# Substitutions in a minibinder against Peptidase M52/hydrogen uptake protein

The target is Peptidase M52/hydrogen uptake protein from Pseudonocardiaceae.

Target sequence: MRPRVLVAGIGNIFLSDDGFGVEVIKELEGADLPPWVQIADYGIAGMHLAYDLMGGYDTTILLDATPHGRPPGTLSLIEADTEDLAAASIDAHGMQPDAVFRLLRLLGGDAGRVLLVGCEPACLDEGIGLSPEVAAAVPAAVRAVTELTWGTSPQLQTTEV

Starting binder sequence: RNFIELSPEVLREIRAVIERIPDFGEFVRTIEELAALPLGFRAYHDLQDLAAEVLREKRRRAQ

The two are predicted to dock like this:
Amino acid sequence: MRPRVLVAGIGNIFLSDDGFGVEVIKELEGADLPPWVQIADYGIAGMHLAYDLMGGYDTTILLDATPHGRPPGTLSLIEADTEDLAAASIDAHGMQPDAVFRLLRLLGGDAGRVLLVGCEPACLDEGIGLSPEVAAAVPAAVRAVTELTWGTSPQLQTTEV
Amino acid sequence: RNFIELSPEVLREIRAVIERIPDFGEFVRTIEELAALPLGFRAYHDLQDLAAEVLREKRRRAQ
Repeated sequence: MRPRVLVAGIGNIFLSDDGFGVEVIKELEGADLPPWVQIADYGIAGMHLAYDLMGGYDTTILLDATPHGRPPGTLSLIEADTEDLAAASIDAHGMQPDAVFRLLRLLGGDAGRVLLVGCEPACLDEGIGLSPEVAAAVPAAVRAVTELTWGTSPQLQTTEV
Repeated sequence: RNFIELSPEVLREIRAVIERIPDFGEFVRTIEELAALPLGFRAYHDLQDLAAEVLREKRRRAQ
């Protein structure tokens, strides 16, 4: 039996480290992932993320910059229900993930198990390209997502929500 | 659902407009406004790629 898994990169690539999720998706295109895993760069297209989640997934893995006051480049793994995603601050500058999951719920959809692989940003100013600290974290984020899709627990900071 | 598609002709016009925006903050806000339209997913990615190309070119010319 093979679960349906969505890996969604989110964030605004024109706000420096807010492009973390999109960059990880680009690197995942070359990764060894199970064939039932879908990856997608949603950027700031929150309507398309909500629409795709209506298709039904057993697990949704979000990739986003997550400012939580940790050293820049710190990766984290958070399992959350959809009610708690707004509190996780997974979209600092454009996408409103609580709005996406509220719309999904109103339409009767389900994101399944929701996991957030977050990275502490160094910079969220207007700019294109990741800071050195966040860029250095991208390979580890790719490995963590790959391990999650194969059912292995990655060695990341875990915060229950 | 009726999503907006961006023809090559429209993309060329968008490029011409955003190439002339000198303020980076205004550039980013313009891209955010365009992305808020109900674009088809391919159109969204064409916009994102186009905007990144324009910014790369602007940074190169500013050196």

All structures and effects described here come from computation, not from experiment.

(1) The first candidate introduces p.Ala51Leu into the starting binder, the initial template. Ala51, in helix 3, rests against target Phe14. The candidate should bind less avidly than the template. No reliable pose emerges, perhaps because leucine needs more room than this contact allows.

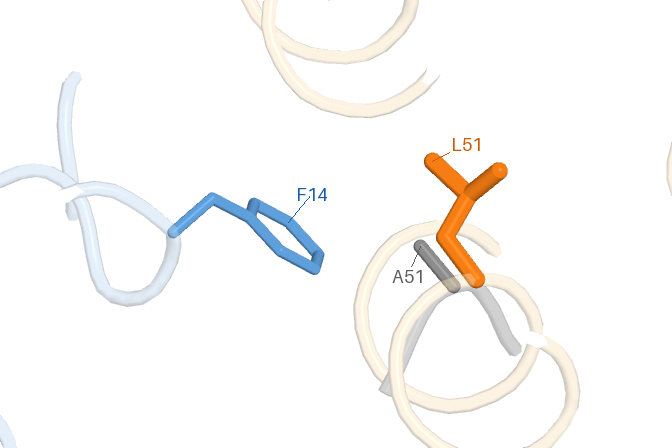
The p.Ala51Leu site and target Phe14, with the old side chain in gray, the new in orange and the target in blue. The close-ups each come from a single predicted structure, whose polar contacts are dashed; some don't hold up in repeat predictions, and the text doesn't count them.

(2) Substitution p.Gly25Leu adds a side chain in helix 2, where glycine only grazes target Glu126. Predicted affinity sinks below the template's. The binding mode is uncertain, but a hydrophobic group may be a poor neighbor for the target's carboxylate.

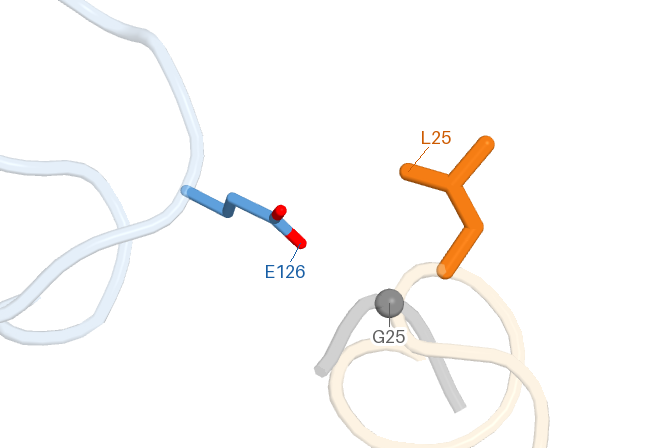
The p.Gly25Leu site with target Glu126.

(3) In p.Gly40Ser/p.Tyr44Phe, the loop glycine being replaced lies at the edge of target His48. Tyr44, in helix 3, covers target Gly43, Ile44 and Ala45 and hydrogen-bonds to that isoleucine's backbone. The computed outcome is a loss of binding, with no dependable pose. Phenylalanine lacks the hydroxyl for that bond, a plausible cause, although the two substitutions are not separated.

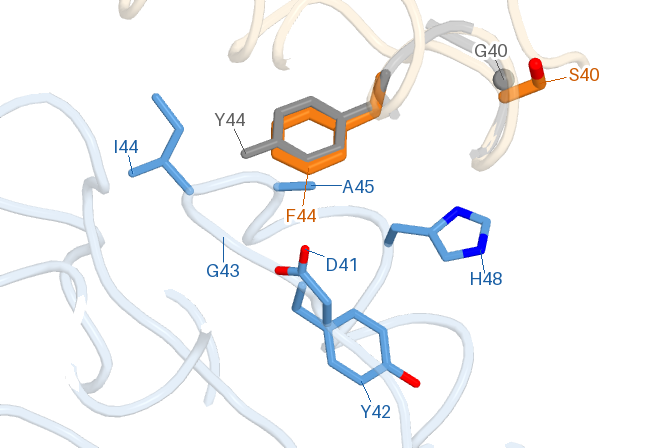
Substitutions p.Gly40Ser/p.Tyr44Phe with target Asp41 to Ala45 and His48.

(4) Candidate p.Phe24Lys/p.Tyr44Val replaces the same tyrosine along with Phe24, which lies against target Glu126 and Gly127. It is expected to bind less avidly than the template. Its placement is unresolved, and the loss of either aromatic surface could be responsible.

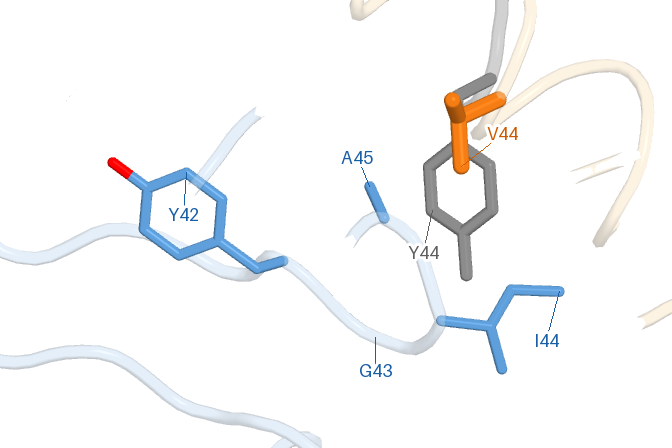
The p.Tyr44Val site with target Tyr42 to Ala45.

(5) Candidate p.Leu39Gln/p.Tyr44Arg alters Tyr44 and the loop residue Leu39, which forms a backbone hydrogen bond with target His48. Modelled affinity falls below the template's, and no clear pose results. A backbone bond need not depend on leucine, so the flexible, charged arginine is suspect, but its effect is not isolated.

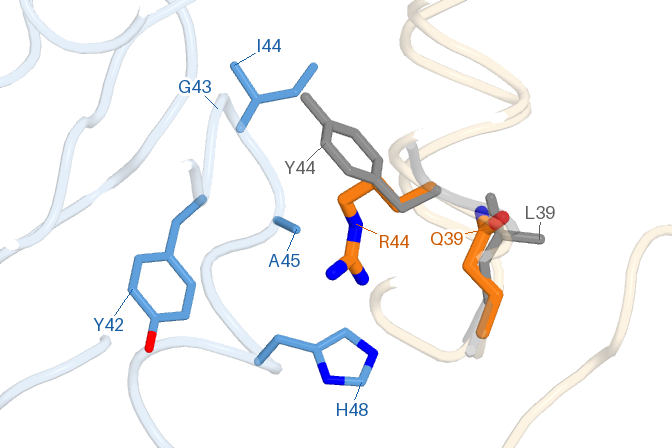
Candidate p.Leu39Gln/p.Tyr44Arg overlaid on the template's pose, with target Tyr42 to Ala45 and His48.

(6) Substitution p.Tyr44Asp changes only the tyrosine covering target Gly43 to Ala45. The predicted result is weaker binding. The contacts cannot be assigned, but aspartate is probably too short and polar to reproduce the ring's packing or reach the target backbone.

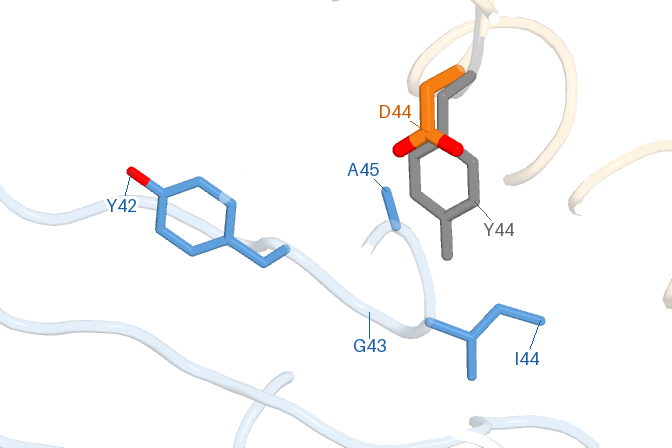
Candidate p.Tyr44Asp overlaid on the template's pose, with target Tyr42 to Ala45.

(7) Candidate p.Phe24Arg/p.Glu32Arg changes two helix 2 residues: Phe24, against target Glu126 and Gly127, and Glu32, hydrogen-bonded to target Asn12. It should bind less tightly than the template. No trustworthy pose is obtained; removing the ring, reversing the charge or both may be to blame.

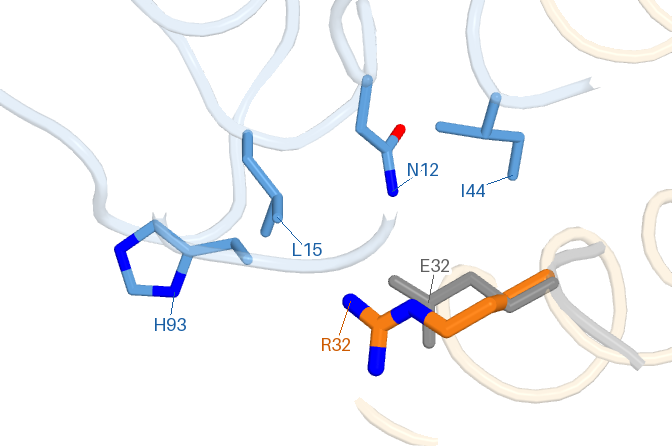
The p.Glu32Arg site overlaid on the template's pose, with target Asn12, Leu15, Ile44 and His93.

(8) Substitution p.Gln48Arg replaces a helix 3 glutamine that contacts target Ile13 and hydrogen-bonds to target Asp41. Predicted affinity rises far above the template's. Arg48 forms a salt bridge with target Asp41 and lies along target Ile13 and Phe14. The gain likely comes from pairing opposite charges while the long side chain covers nonpolar surface. This candidate becomes the template.

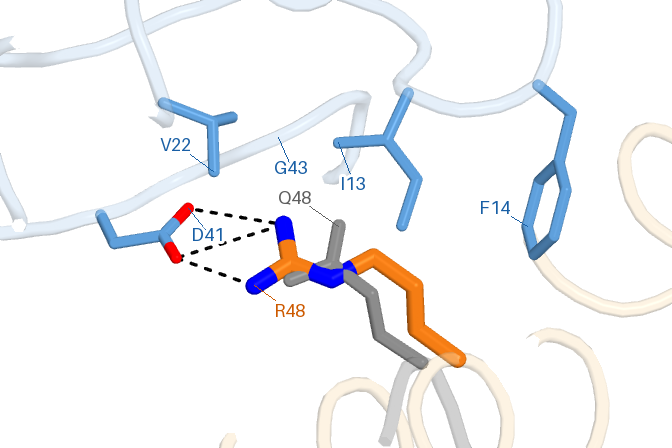
The p.Gln48Arg site with target Ile13, Phe14 and Asp41.

(9) Candidate p.Ile31Phe/p.Gly40Ser alters Ile31, which meets target Phe14 from helix 2, and Gly40, which skims target His48. The computed outcome is a gain in binding. Phe31 reaches target Ile44 as well as Phe14, while Ser40 remains marginal. A ring spanning both hydrophobic residues could explain the gain, though neither substitution is tested alone. Both are carried forward.

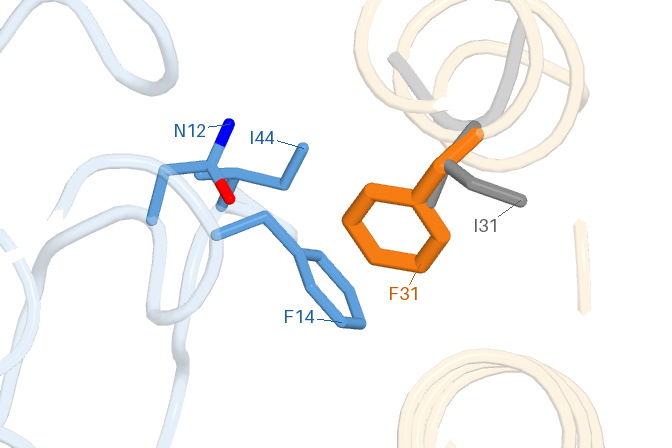
The p.Ile31Phe site with target Asn12, Phe14 and Ile44.

(10) Substitution p.Leu55Ala shortens a helix 3 side chain that touches target Phe14 and Ile128. The candidate should bind more avidly than the template. Alanine keeps both partners, while binder Arg1 loses a hydrogen bond to target Tyr51. These contacts do not explain the gain, although relief of crowding is conceivable. Ala55 joins the template.

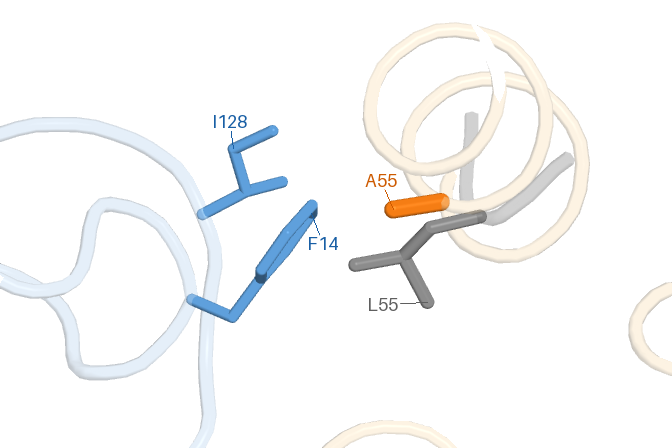
The p.Leu55Ala site with target Phe14 and Ile128.

(11) Substitution p.Arg29Tyr replaces a helix 2 arginine in only glancing contact with target Glu126. Modelled affinity sinks far below the template's, and the pose is uncertain. So slight a contact does not account for this; lost attraction to the glutamate or a poorly accommodated ring may contribute.

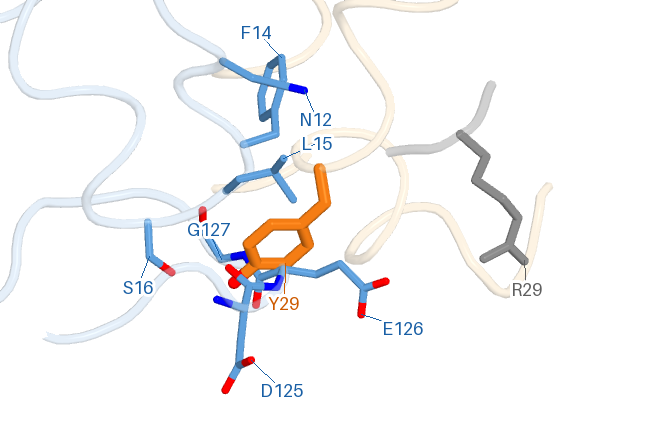
Candidate p.Arg29Tyr overlaid on the template's pose, with target residues including Leu15, Asp125 and Glu126.

(12) Substitution p.Tyr44Ile puts a branched aliphatic residue in place of the tyrosine on target Gly43 to Ala45. The predicted outcome is a large loss of binding. The new side chain touches only target Ala45 and makes no hydrogen bond, suggesting that hydrophobicity cannot replace tyrosine's reach and hydroxyl. A bond gained between binder Arg59 and the backbone of target Ile128 does not compensate.

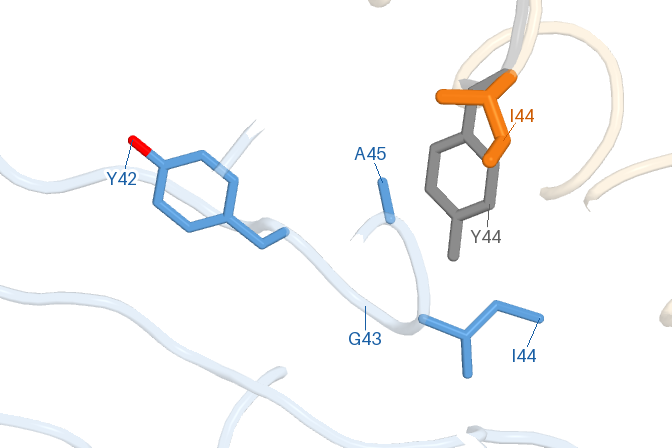
The p.Tyr44Ile site with target Tyr42 to Ala45.

(13) Substitution p.Gly25Lys changes the glycine bordering target Glu126. The candidate should bind about as avidly as the template, which is retained. Lys25 leans on that glutamate without a salt bridge, and binder Phe3 and Val28 gain contacts with target Tyr51 and Leu15, respectively. Lysine may suit this acidic edge better than leucine, although the two are tested on different templates.

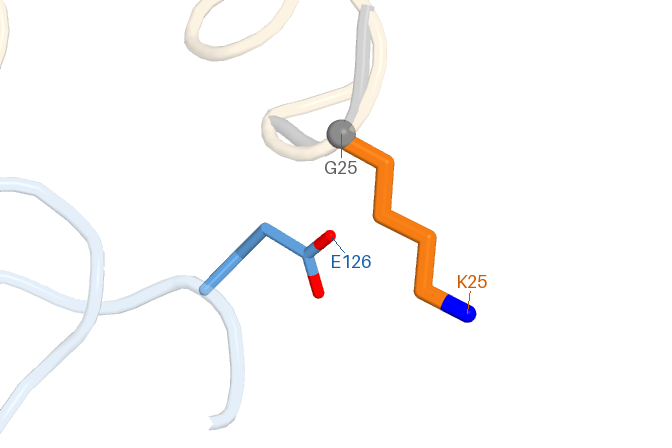
The p.Gly25Lys site with target Glu126.

(14) Substitution p.Ser7Thr affects a loop residue with no lasting target contact. Predicted affinity stays level, and the template stands. Thr7 also remains off the interface, which probably explains the tolerance. Elsewhere, binder Phe3 meets target Tyr51, binder Arg59 bonds to the backbone of target Ile128, and binder Tyr44 leaves target Gly43.

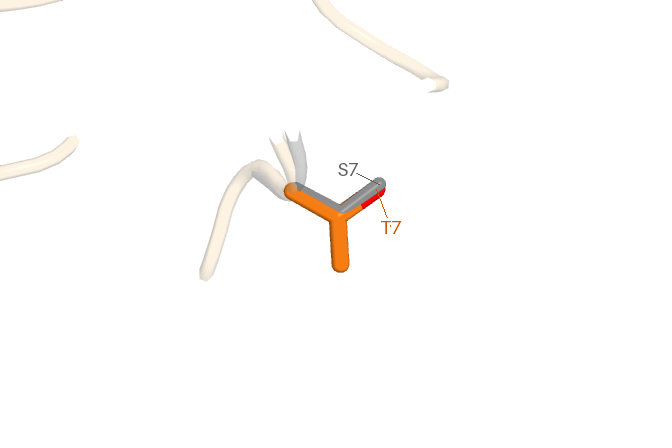
The p.Ser7Thr site, with no target residue near enough to draw.

(15) Candidate p.Phe24Gln/p.Tyr44Leu removes the rings facing target Glu126 and Gly127 and target Gly43 to Ala45, respectively. The computed outcome is a large loss of binding, without a credible pose. This fits the other Tyr44 replacements, but Gln24 may share responsibility.

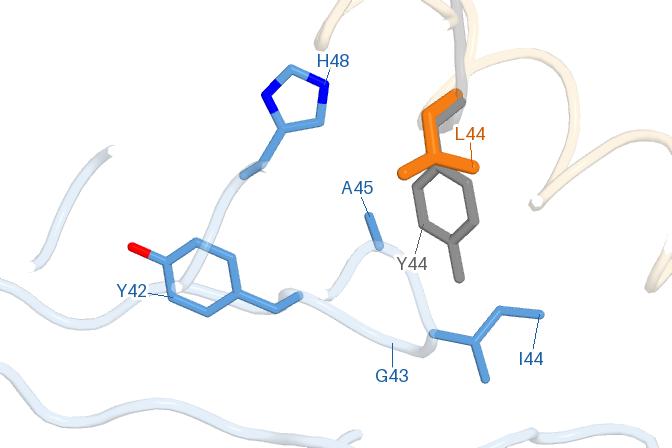
The p.Tyr44Leu site overlaid on the template's pose, with target Tyr42 to Ala45 and His48.

(16) Substitution p.Arg1Phe replaces the N-terminal arginine, which rests on target Tyr51. The candidate is expected to bind about as well as the template and is not adopted. Phe1 finds no stable partner, so the arginine's contact seems dispensable.

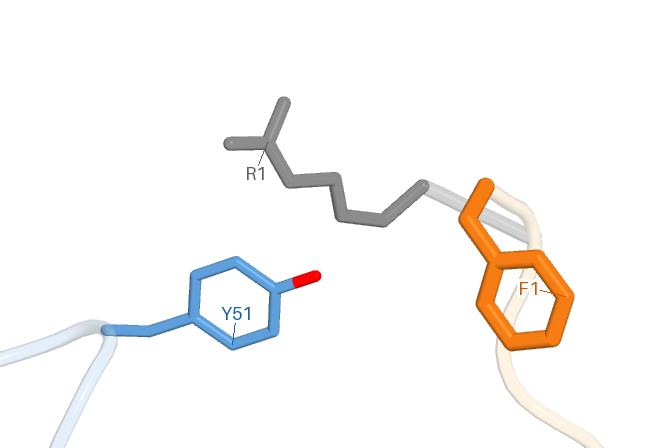
The p.Arg1Phe site with target Tyr51.

(17) Candidate p.Arg1Val/p.Ser40Thr changes the same arginine and the serine that brushes target His48. Modelled affinity stays level, leaving the template unchanged. Val1 has no persistent contact and Thr40 is as peripheral as serine, which may be why the pair makes little difference.

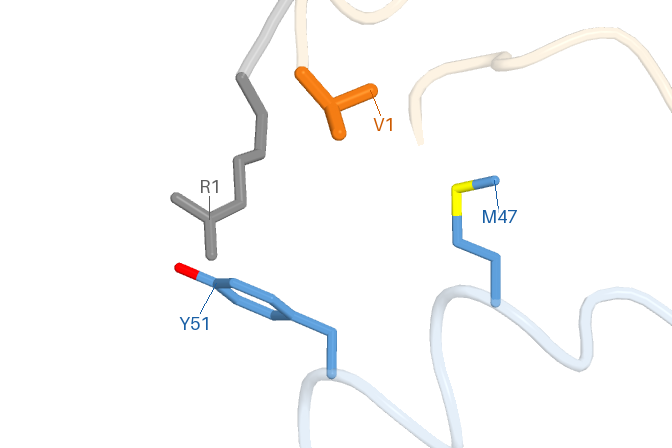
The p.Arg1Val site with target Met47 and Tyr51.

(18) Substitution p.Phe41Gln replaces a helix 3 ring set against target Tyr42 and His48. The predicted outcome is a loss of binding. Gln41 retains only the histidine contact, and binder Phe3 gains one with target Tyr51. A polar amide probably cannot replace the ring's packing against both aromatic residues.

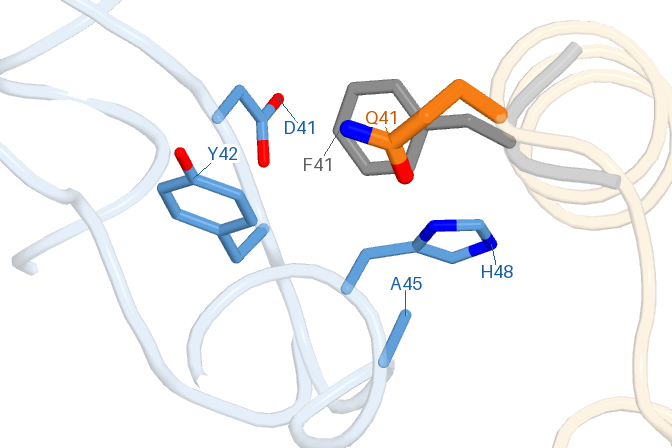
The p.Phe41Gln site with target Asp41, Tyr42, Ala45 and His48.

The best design overall is candidate 10, p.Ile31Phe/p.Gly40Ser/p.Gln48Arg/p.Leu55Ala. It is predicted to bind far better than the starting binder, through a confidently modelled interface.

Final binder sequence: RNFIELSPEVLREIRAVIERIPDFGEFVRTFEELAALPLSFRAYHDLRDLAAEVAREKRRRAQ

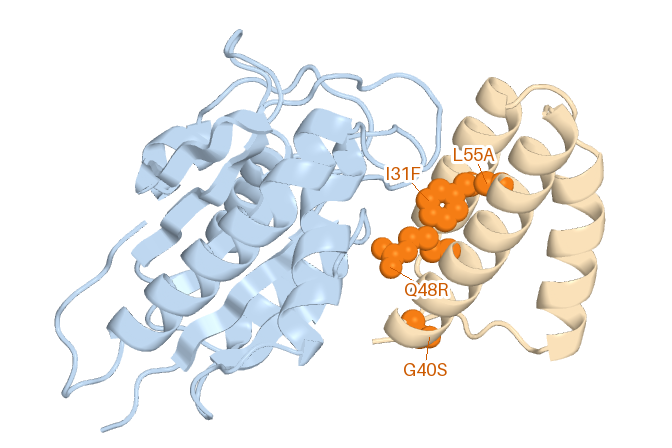
The final complex, with the target in pale blue, the binder in pale orange and side chains that differ from the start as orange spheres.

Against this target, the predictions favor a long, positively charged side chain at binder position 48, where arginine pairs with target Asp41. They also favor tyrosine at position 44, to cover target Gly43 to Ala45 and hydrogen-bond to the backbone, and phenylalanine at position 41, against target Tyr42 and His48.

Around target Phe14, the favored binder surface is hydrophobic, with larger side chains from helix 2 (Phe27, Val28 and Phe31) and small ones from helix 3 (Ala51, Ala52 and Ala55). Support for Phe31 and Ser40, and for keeping Phe24, Glu32 and Leu39, comes only from paired substitutions. Binder positions 1 and 7 tolerate the changes tried.

The predictions argue against leucine at binder positions 25, 51 and 55, tyrosine in place of Arg29, and glutamine in place of Phe41. Most consistently, they disfavor replacing Tyr44: every candidate lacking it is expected to bind more weakly than its template.